# Fitting a nanobody to the strand surface of a Bacillaceae HPr

The target was a Bacillaceae protein annotated as HPr, a component of the bacterial phosphotransferase system. The site lay mostly on its β-strands, with adjoining loops, the C-terminal tail and a lysine from a helix around the edge. All structures here were modeled, and every effect on binding is a prediction drawn from them rather than a measurement.

Target sequence: MNGIISSSVVVRNRFSFRKMLEIHQAVKKYNGTLYLSSQQKVVDASSLTKLVSFLLTVEQQTSLKIILEGNDTETHLEQFRRMLANETSIVNRNLIESSDSFQM

Starting nanobody: QVQLVESGGGLVQAEGSLRLSCLVSGDTSGALFMGWYRQAPGKQREFVARINVGDKINYADSVRGRFTISKDNSKKTLYLQMGSLQPEDTAVYYCRLVSFSSYWGQGTQVTVSS

Computed backbone of the complex, before any changes:
């Protein structure tokens, strides 16, 4: 089941390098794509260098969107959300075009 | 808002080549990916190729090796270079941009004669 799902969180604490590596490693194991979005910037988290650069610029008390594309998106979104629980507070969750004839 | 305008379609003989262009206007800073889809007469619209914000590229199996997607950010243009065209590639080709909304162009007709 391929789809796109997102969840908005508010950044409460800065991301450590250890956390950034944890996110990247989890992304490499996911058969899909994790995007992160803040202030009209978007990154594909599969590139460690771009992920680090993106997260270093994210301000506290701003919205961060966690966007997953691929299979089992709801399960994996919850896993990624729990991974970020010390740094963020959840706001809402939306489905993005899960019913389209979208293919990877 | 985002607008997409396709061009470059036409009539071409089998084994020929065409290059499609999609001019993107508006604010694209939140785009996740852009891509090409096609719809043949009597069939559902199908995926052809896409490139995401990280420059990861995917192709449908039916076009891999024959089609090449690329982009030129300075010209805000997405391209589809189509080679080794066959009659079954005949379709209306649509440009798509996905952010939190999906944007579609009006399409450009590609007709491949035998």
């Amino acid at each position: 089941m391929n789809g796109i799902i997102s969840s908005s969180v508010v950044v409460r604490n800065r991301f450590s390098f250890r956390k950034m590596l944890e996110i990247h490693q989890a992304v490499k194991k996911y058969n899909g794509t994790l995007y992160l979005s803040s202030q009209q910037k978007v990154v594909d988290a599969s590139s460690l260098t771009k992920l680090v650069s993106f997260l270093l610029t994210v301000e506290q008390q701003t919205s961060l969107k966690i966007i997953l594309e691929g299979n089992d998106t709801e399960t994996h979104l919850e896993q990624f959300r729990r991974m970020l629980a010390n740094e963020t507070s959840i706001v809402n969750r939306n489905l993005i075009e899960s019913s389209d004839s979208f293919q990877m | 808002q985002v607008q997409l305008v396709e061009s470059g379609g036409g009539l071409v003989q089998a084994e020929g080549s065409l290059r499609l262009s999609c001019l993107v206007s508006g604010d694209t800073s939140g785009a996740l990916f852009m891509g090409w889809y096609r719809q043949a007469p009597g069939k559902q619209r199908e995926f052809v190729a896409r490139i995401n914000v990280g420059d990861k590229i995917n192709y449908a199996d039916s076009v891999r090796g024959r089609f090449t997607i690329s982009k030129d950010n300075s010209k805000k243009t997405l391209y589809l270079q189509m080679g080794s065209l066959q009659p079954e590639d005949t379709a209306v080709y649509y440009c798509r941009l996905v952010s939190f909304s999906s944007y579609w162009g009006q399409g450009t007709q590609v007709t491949v004669s035998s």

Numbering is sequential along each chain and follows no antibody scheme. Target residues are identified as such, and all others belong to the nanobody. Each variant was built on, and compared with, the best design so far, called the working design.

## CDR1 against the strands

The first variant was Phe33→Tyr, in CDR1, where the phenylalanine had rested against target Ile4. The mutation was predicted to stabilize the complex and became part of the working design. Tyr33 only grazed target Tyr35 and Glu69. A ring with a polar tip may have suited those neighbors better, though such light contacts did not fully explain the gain.

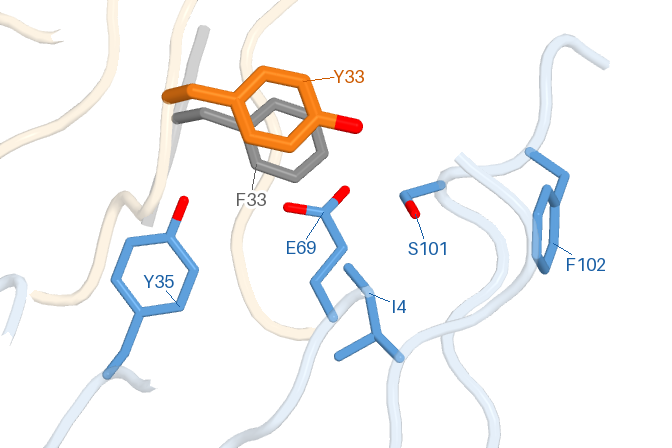
Phe33→Tyr, with the old side chain in gray, the new one in orange, and target Ile4, Tyr35, Glu69, Ser101 and Phe102 in blue. Here and below, any dashes link polar atoms that lie close in one sampled model; the description keeps to bonds found in a majority of the models.

Gly30→Leu/Tyr33→Trp changed that tyrosine again, along with a glycine that brushed target Gln40 and Val42. The pair was computed to be favorable, and both mutations were carried forward. Leu30 packed against target Gln40 and Val42, while Trp33 formed a hydrogen bond with target Glu69. Leucine probably covered surface that glycine had left open, and an indole NH is a good donor for a carboxylate, but the two contributions could not be separated.

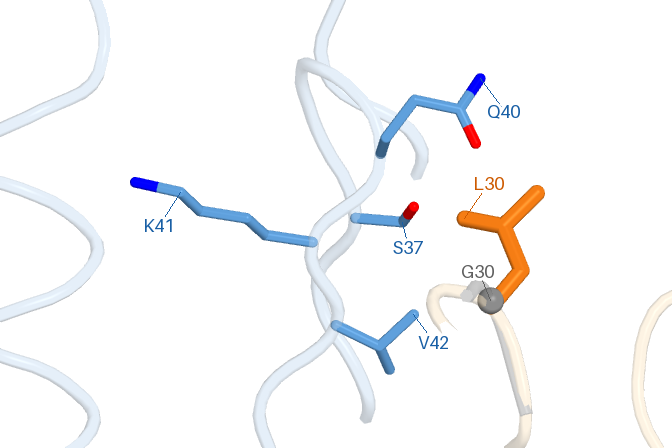
Gly30→Leu beside target Ser37, Gln40, Lys41 and Val42.

## CDR2 and the neighboring loops

Gly54→Met/Phe100→Asn altered a CDR2 glycine lying just within reach of target Asp44 and Lys50, and a CDR3 ring that skimmed target Lys65. This variant was predicted to destabilize the complex severely and was dropped. The nanobody could not be placed reliably, so there were no new contacts to interpret. Crowding at position 54 and lost hydrophobic surface at position 100 were both plausible causes.

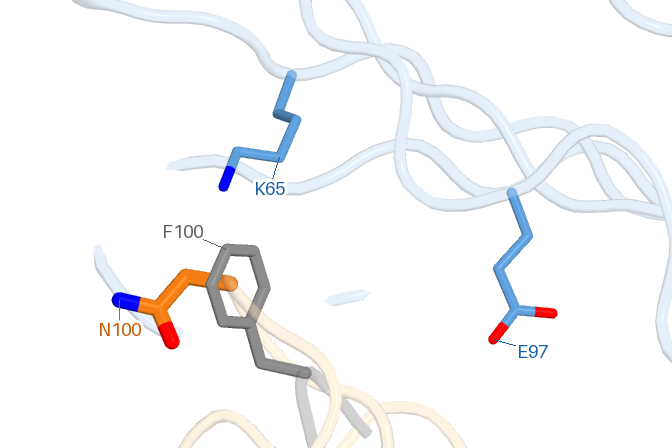
Phe100→Asn with target Lys65 and Glu97.

Asp55→Leu replaced the CDR2 aspartate that formed a salt bridge with target Lys50. Predicted stability was essentially unchanged, and the working design kept Asp55. The leucine found no lasting partner, and Ser29 came away from target Gln40. Exposed salt bridges often contribute little because water solvates both charges well, which may have been the case here.

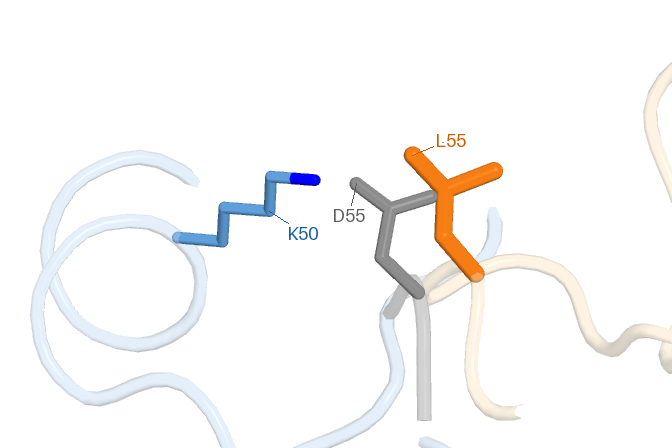
Asp55→Leu with target Lys50.

Arg50, also in CDR2, formed a salt bridge with target Glu69 and lay against target Phe102. Arg50→Ala was computed to be highly unfavorable, so the arginine stayed. Alanine still touched target Phe102, but the bridge was gone and Val53 lost contact with target Asp44. A new salt bridge between Lys56 and target Asp44 did not make up the difference. Target Glu69 probably needed a countercharge once the nanobody covered it.

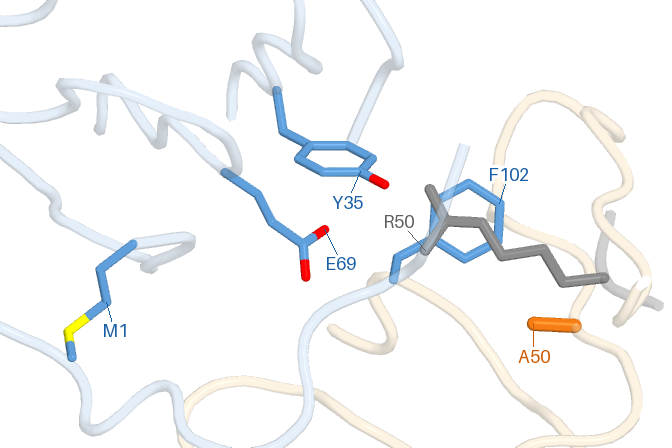
Arg50→Ala among target Met1, Tyr35, Glu69 and Phe102.

Arg50→His/Phe100→Met exchanged the same bridging arginine together with the phenylalanine near target Lys65. The combination was predicted to destabilize the complex and was not kept. His50 reached target Phe102 without bridging to target Glu69, as expected for a shorter, mostly neutral side chain. Met100 packed against target Ile67. The penalty was smaller than with Ala50, but either mutation could have softened it.

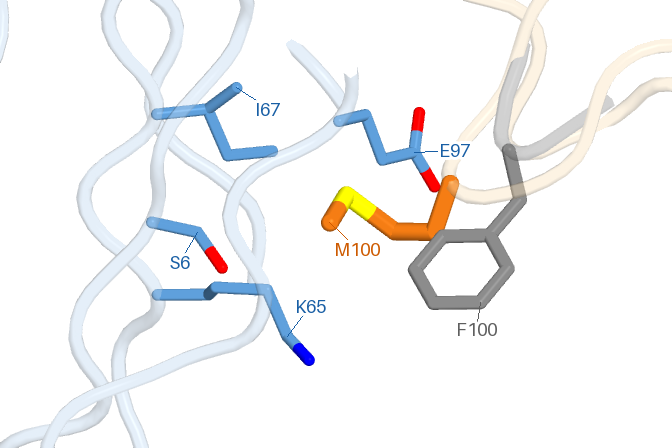
Phe100→Met near target Ser6, Lys65, Ile67 and Glu97.

In Val53→Tyr/Ser102→Lys, the CDR2 valine had sat against target Tyr35 and Asp44, whereas the CDR3 serine had no regular partner. The computed effect was strongly unfavorable, and the working design stood. No dependable binding arrangement emerged. Tyrosine may have been too large for the space that valine occupied, although the lysine could also have contributed.

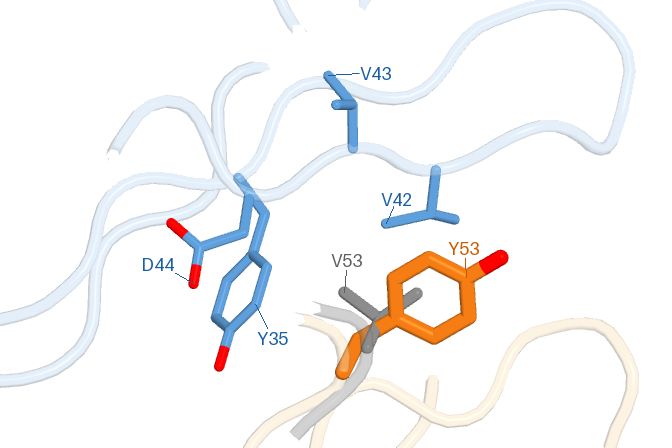
Val53→Tyr with target Tyr35, Val42, Val43 and Asp44.

## The CDR1 and CDR2 edges of the site

Leu32→Ile swapped one isomer for another at a CDR1 position nestled against target Tyr35 and Ile67. It was predicted to destabilize the complex markedly, and Leu32 was retained. Isoleucine touched the same target residues, while the bridge from Asp55 to target Lys50 disappeared. That bridge had already looked dispensable, so the contacts left the result unexplained. Branching next to the backbone may have strained the loop.

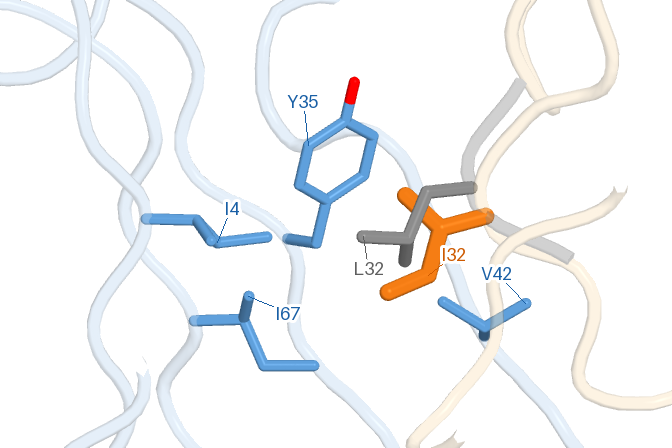
Leu32→Ile among target Ile4, Tyr35, Val42 and Ile67.

Gly54→Thr/Ser102→Thr replaced the glycine skirting target Asp44 and Lys50 and the unengaged CDR3 serine. This pair was computed to be very unfavorable and was discarded. Thr54 packed against both of those target residues and hydrogen-bonded to the aspartate, while Thr102 remained unengaged. Meanwhile Ser29, Val53 and Asp55 lost their respective contacts with target Gln40, Asp44 and Lys50. The local gains may have come at the expense of the wider fit.

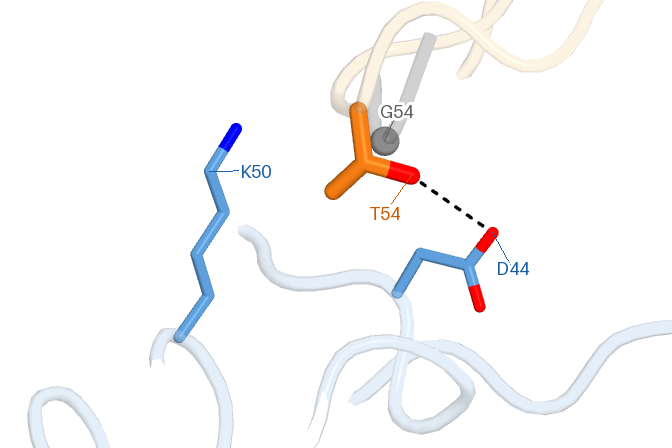
Gly54→Thr beside target Asp44 and Lys50.

Gly54→Leu changed only the glycine beside target Asp44 and Lys50. A large destabilization was predicted, and glycine stayed. The model gave no trustworthy placement for the nanobody. With no accompanying mutation, the penalty belonged to position 54, where the loop probably either ran too close to the target for a side chain or needed backbone angles that glycine adopts most easily.

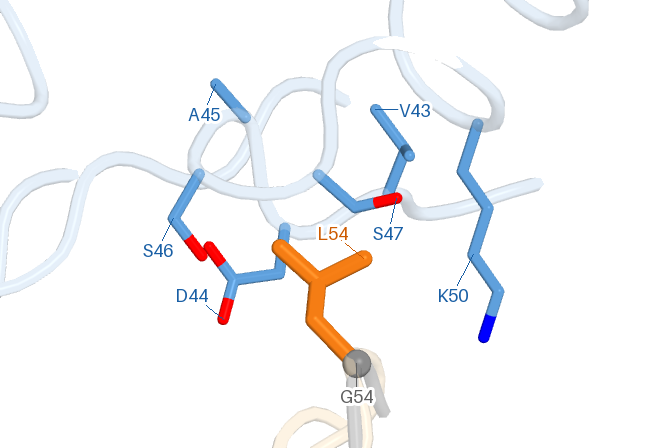
Gly54→Leu laid onto the working design's pose, with target Val43, Asp44, Ala45, Ser46, Ser47 and Lys50.

Leu30→Glu/Asp55→Tyr replaced the leucine covering target Gln40 and Val42 and the aspartate paired with target Lys50. The computed effect was roughly neutral, and neither mutation was adopted. Glu30 kept only the contact with target Gln40, Tyr55 had no persistent partner, and Val53 parted from target Asp44. Unless opposing effects canceled, neither a hydrophobic residue at 30 nor an acid at 55 was essential.

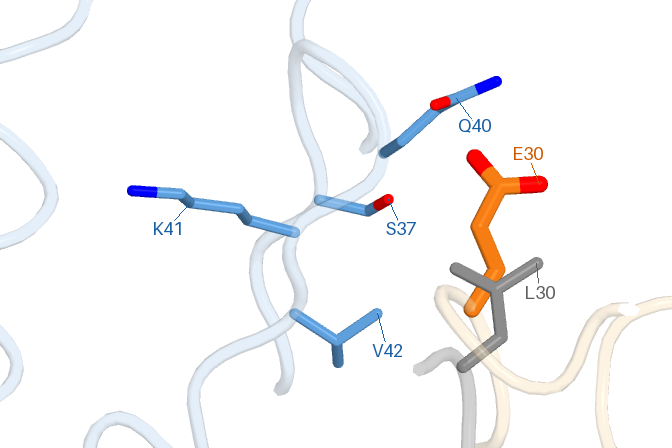
Leu30→Glu next to target Ser37, Gln40, Lys41 and Val42.

Gly54→Arg put a positive charge where glycine had lightly touched target Asp44 and Lys50. It was computed to be strongly unfavorable and was set aside. No convincing bound structure was obtained. Any attraction to the target aspartate was apparently outweighed, consistent with a limit on space or backbone shape at this position.

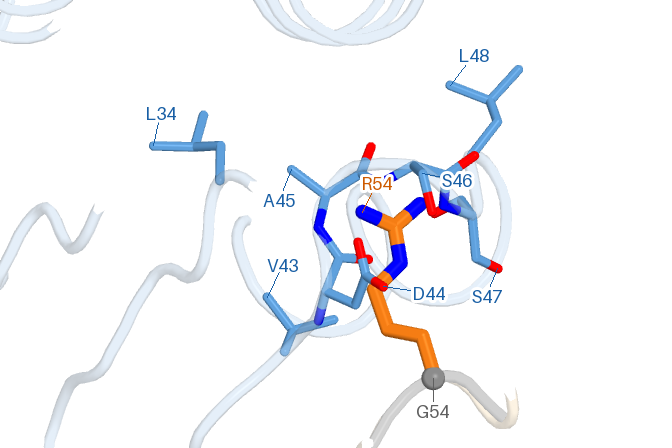
Gly54→Arg superimposed on the working design's pose, with target Leu34 and the target stretch from Val43 to Leu48.

Asp27→Leu changed a CDR1 residue in marginal contact with target Gln40. The mutation was predicted to destabilize the complex, so Asp27 remained. Leu27 made no sustained contact, and the nanobody shifted on the target. Leu30 picked up target Lys41, but Ser29, Val53 and Asp55 let go of target Gln40, Asp44 and Lys50, respectively. The aspartate may have mattered indirectly, by helping to shape CDR1.

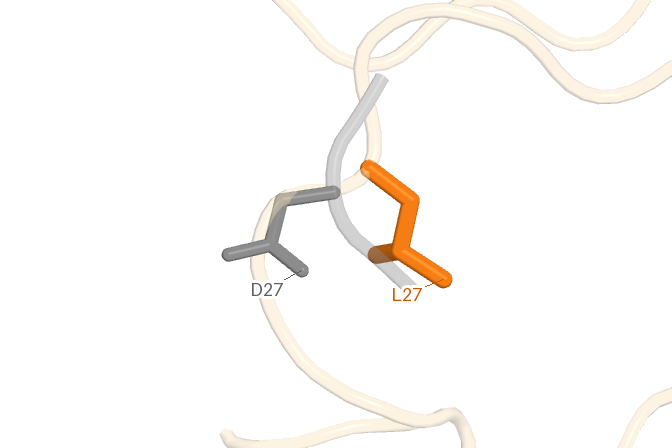
Asp27→Leu with the earlier nanobody laid onto the new pose and no target residue close enough to be drawn.

Leu30→Phe/Ser102→Leu enlarged both the side chain lying over target Gln40 and Val42 and the partnerless CDR3 serine. Together they were computed to be highly unfavorable, and neither was carried forward. Phe30 held target Gln40 but not target Val42, Leu102 met target Glu97, and the Asp55 salt bridge was lost. Glu30 had given up the same valine contact without an evident penalty, so likelier causes were the bulky ring or a hydrophobic group placed against the target glutamate.

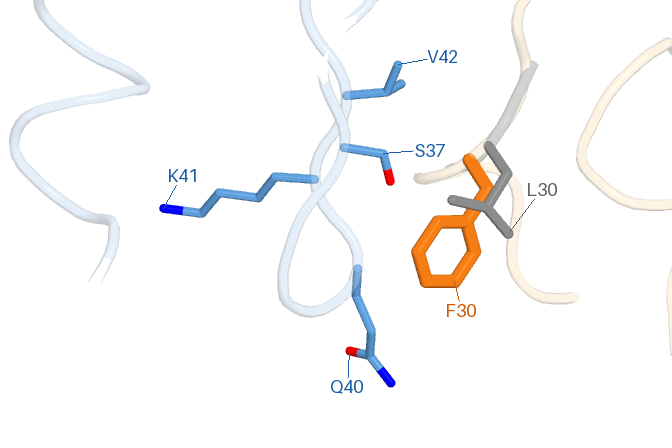
Leu30→Phe alongside target Ser37, Gln40, Lys41 and Val42.

Gly54→Ser/Ser102→Pro added a small side chain at the glycine bordering target Asp44 and Lys50, and put a rigid residue in place of the free serine. The pair was predicted to destabilize the complex greatly and was rejected. Ser54 packed against target Asp44 and hydrogen-bonded to that residue's backbone, while its own backbone bonded to target Lys50. Pro102 touched target Glu97, but Leu30 lost target Val42 and Val53 lost target Asp44. Either mutation may have distorted its loop by more than the new hydrogen bonds could repay.

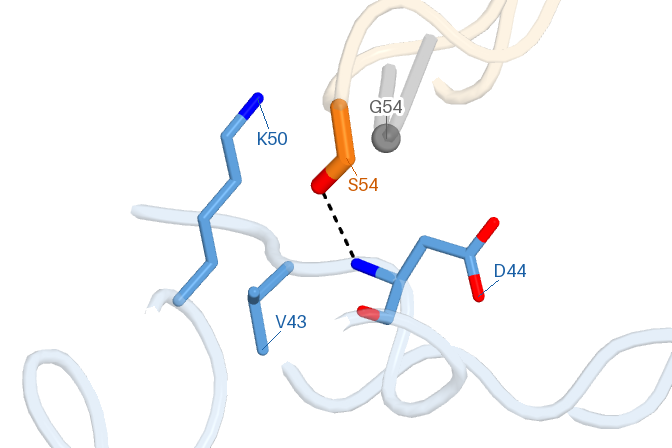
Gly54→Ser with target Val43, Asp44 and Lys50.

## CDR2 and CDR3 across the strands and tail

Lys56→Arg/Phe100→Leu changed a CDR2 lysine that just reached target Thr33 and Asp44, and the CDR3 phenylalanine that grazed target Lys65. This variant was predicted to stabilize the complex and became the working design. Arg56 hydrogen-bonded to target Thr33 and formed a salt bridge with target Asp44, which Val53 no longer contacted. Leu100 settled against target Ser6, Lys65 and Ile67. The broad guanidinium group probably engaged neighboring polar groups more easily than lysine had, and leucine may have fitted the strand surface better than a flat ring. Neither mutation was tested alone.

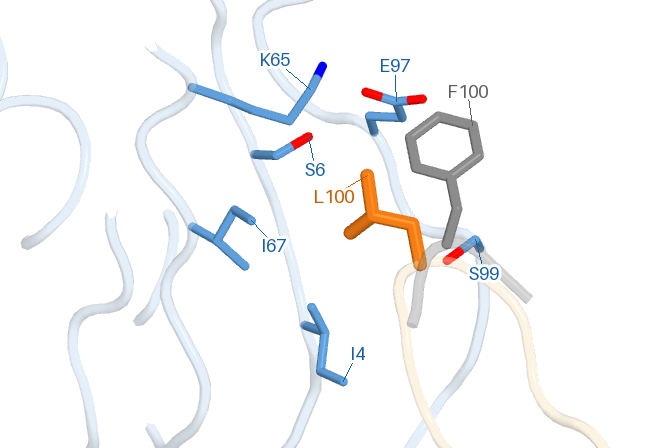
Phe100→Leu among target Ile4, Ser6, Lys65, Ile67, Glu97 and Ser99.

Ile57→Lys/Asn58→Gln involved adjacent CDR2 residues, the isoleucine without a stable partner and the asparagine resting on target Met104. The computed stability hardly moved, and the working design was left as it was. Lys57 likewise found no partner, and Gln58 kept the methionine contact. In CDR3, Arg96 gained packing against target Asp100, and Leu100 traded target Ser6 for target Ile96. The two amides seemed able to do much the same job.

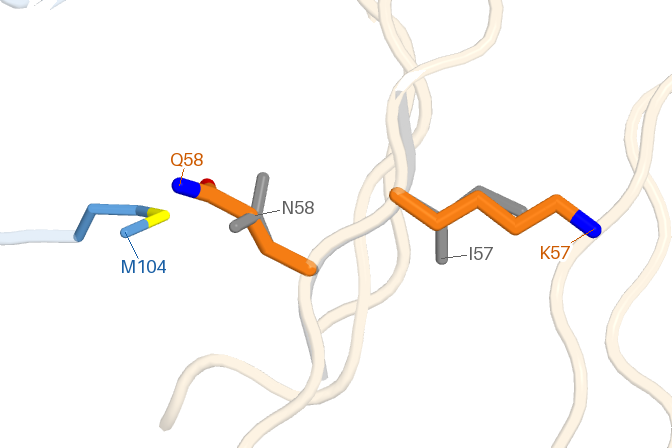
Ile57→Lys/Asn58→Gln with target Met104.

Val53→Arg replaced the valine that now lay against target Tyr35 and Val42. It was computed to be severely unfavorable, and valine was kept. The nanobody's position became too uncertain for contacts to be assigned. A long, charged side chain probably fitted poorly on this compact, largely nonpolar patch, in line with the size problem suspected for Tyr53.

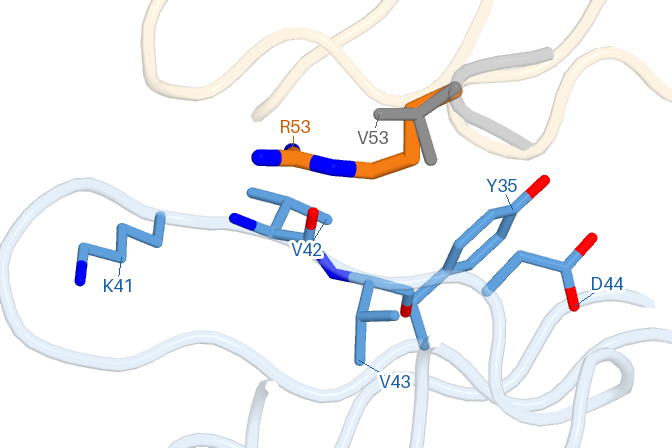
Val53→Arg overlaid on the working design's pose, with target Tyr35, Lys41, Val42, Val43 and Asp44.

## The interface as a whole

The best design overall carried Gly30→Leu/Phe33→Trp/Lys56→Arg/Phe100→Leu and was predicted to form a far more stable complex than the starting nanobody, with a confidently modeled interface.

Final sequence: QVQLVESGGGLVQAEGSLRLSCLVSGDTSLALWMGWYRQAPGKQREFVARINVGDRINYADSVRGRFTISKDNSKKTLYLQMGSLQPEDTAVYYCRLVSLSSYWGQGTQVTVSS

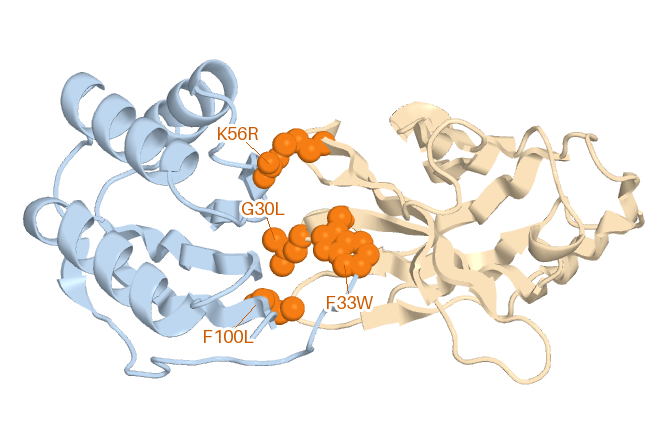
The whole final complex, with the target in pale blue, the nanobody in pale orange and the side chains that differ from the start as orange spheres.

The predictions favored moderately sized aliphatic side chains across the target's strands: Leu32 on target Tyr35 and Ile67, Val53 on target Tyr35 and Val42, and Leu100 on target Ser6, Lys65 and Ile67. Leu30 covered target Gln40 and Val42, although that position appeared to tolerate glutamate too.

They also favored good partners for the target's acids. Target Glu69 took a positive charge from Arg50 and a hydrogen bond from the aromatic Trp33. Target Asp44 paired with Arg56 and Asn52, the latter also bonding to target Tyr35. On the tail, Arg96 bridged to target Asp100, while Phe47 and Asn58 lay against target Met104. Phe47, Asn52 and Arg96 were never varied, and the four final residues arrived in pairs, so their individual worth remained uncertain.

The predictions argued against removing the charge of Arg50, replacing Leu32 with isoleucine, putting a large residue at 53 or exchanging Asp27 for leucine. Every variant that replaced Gly54 was computed to be strongly unfavorable, even when it added hydrogen bonds. So was every variant that changed Ser102, though always alongside another mutation. Positions 55, 57 and 58 appeared the most forgiving, but the mutations tried there brought no predicted gain.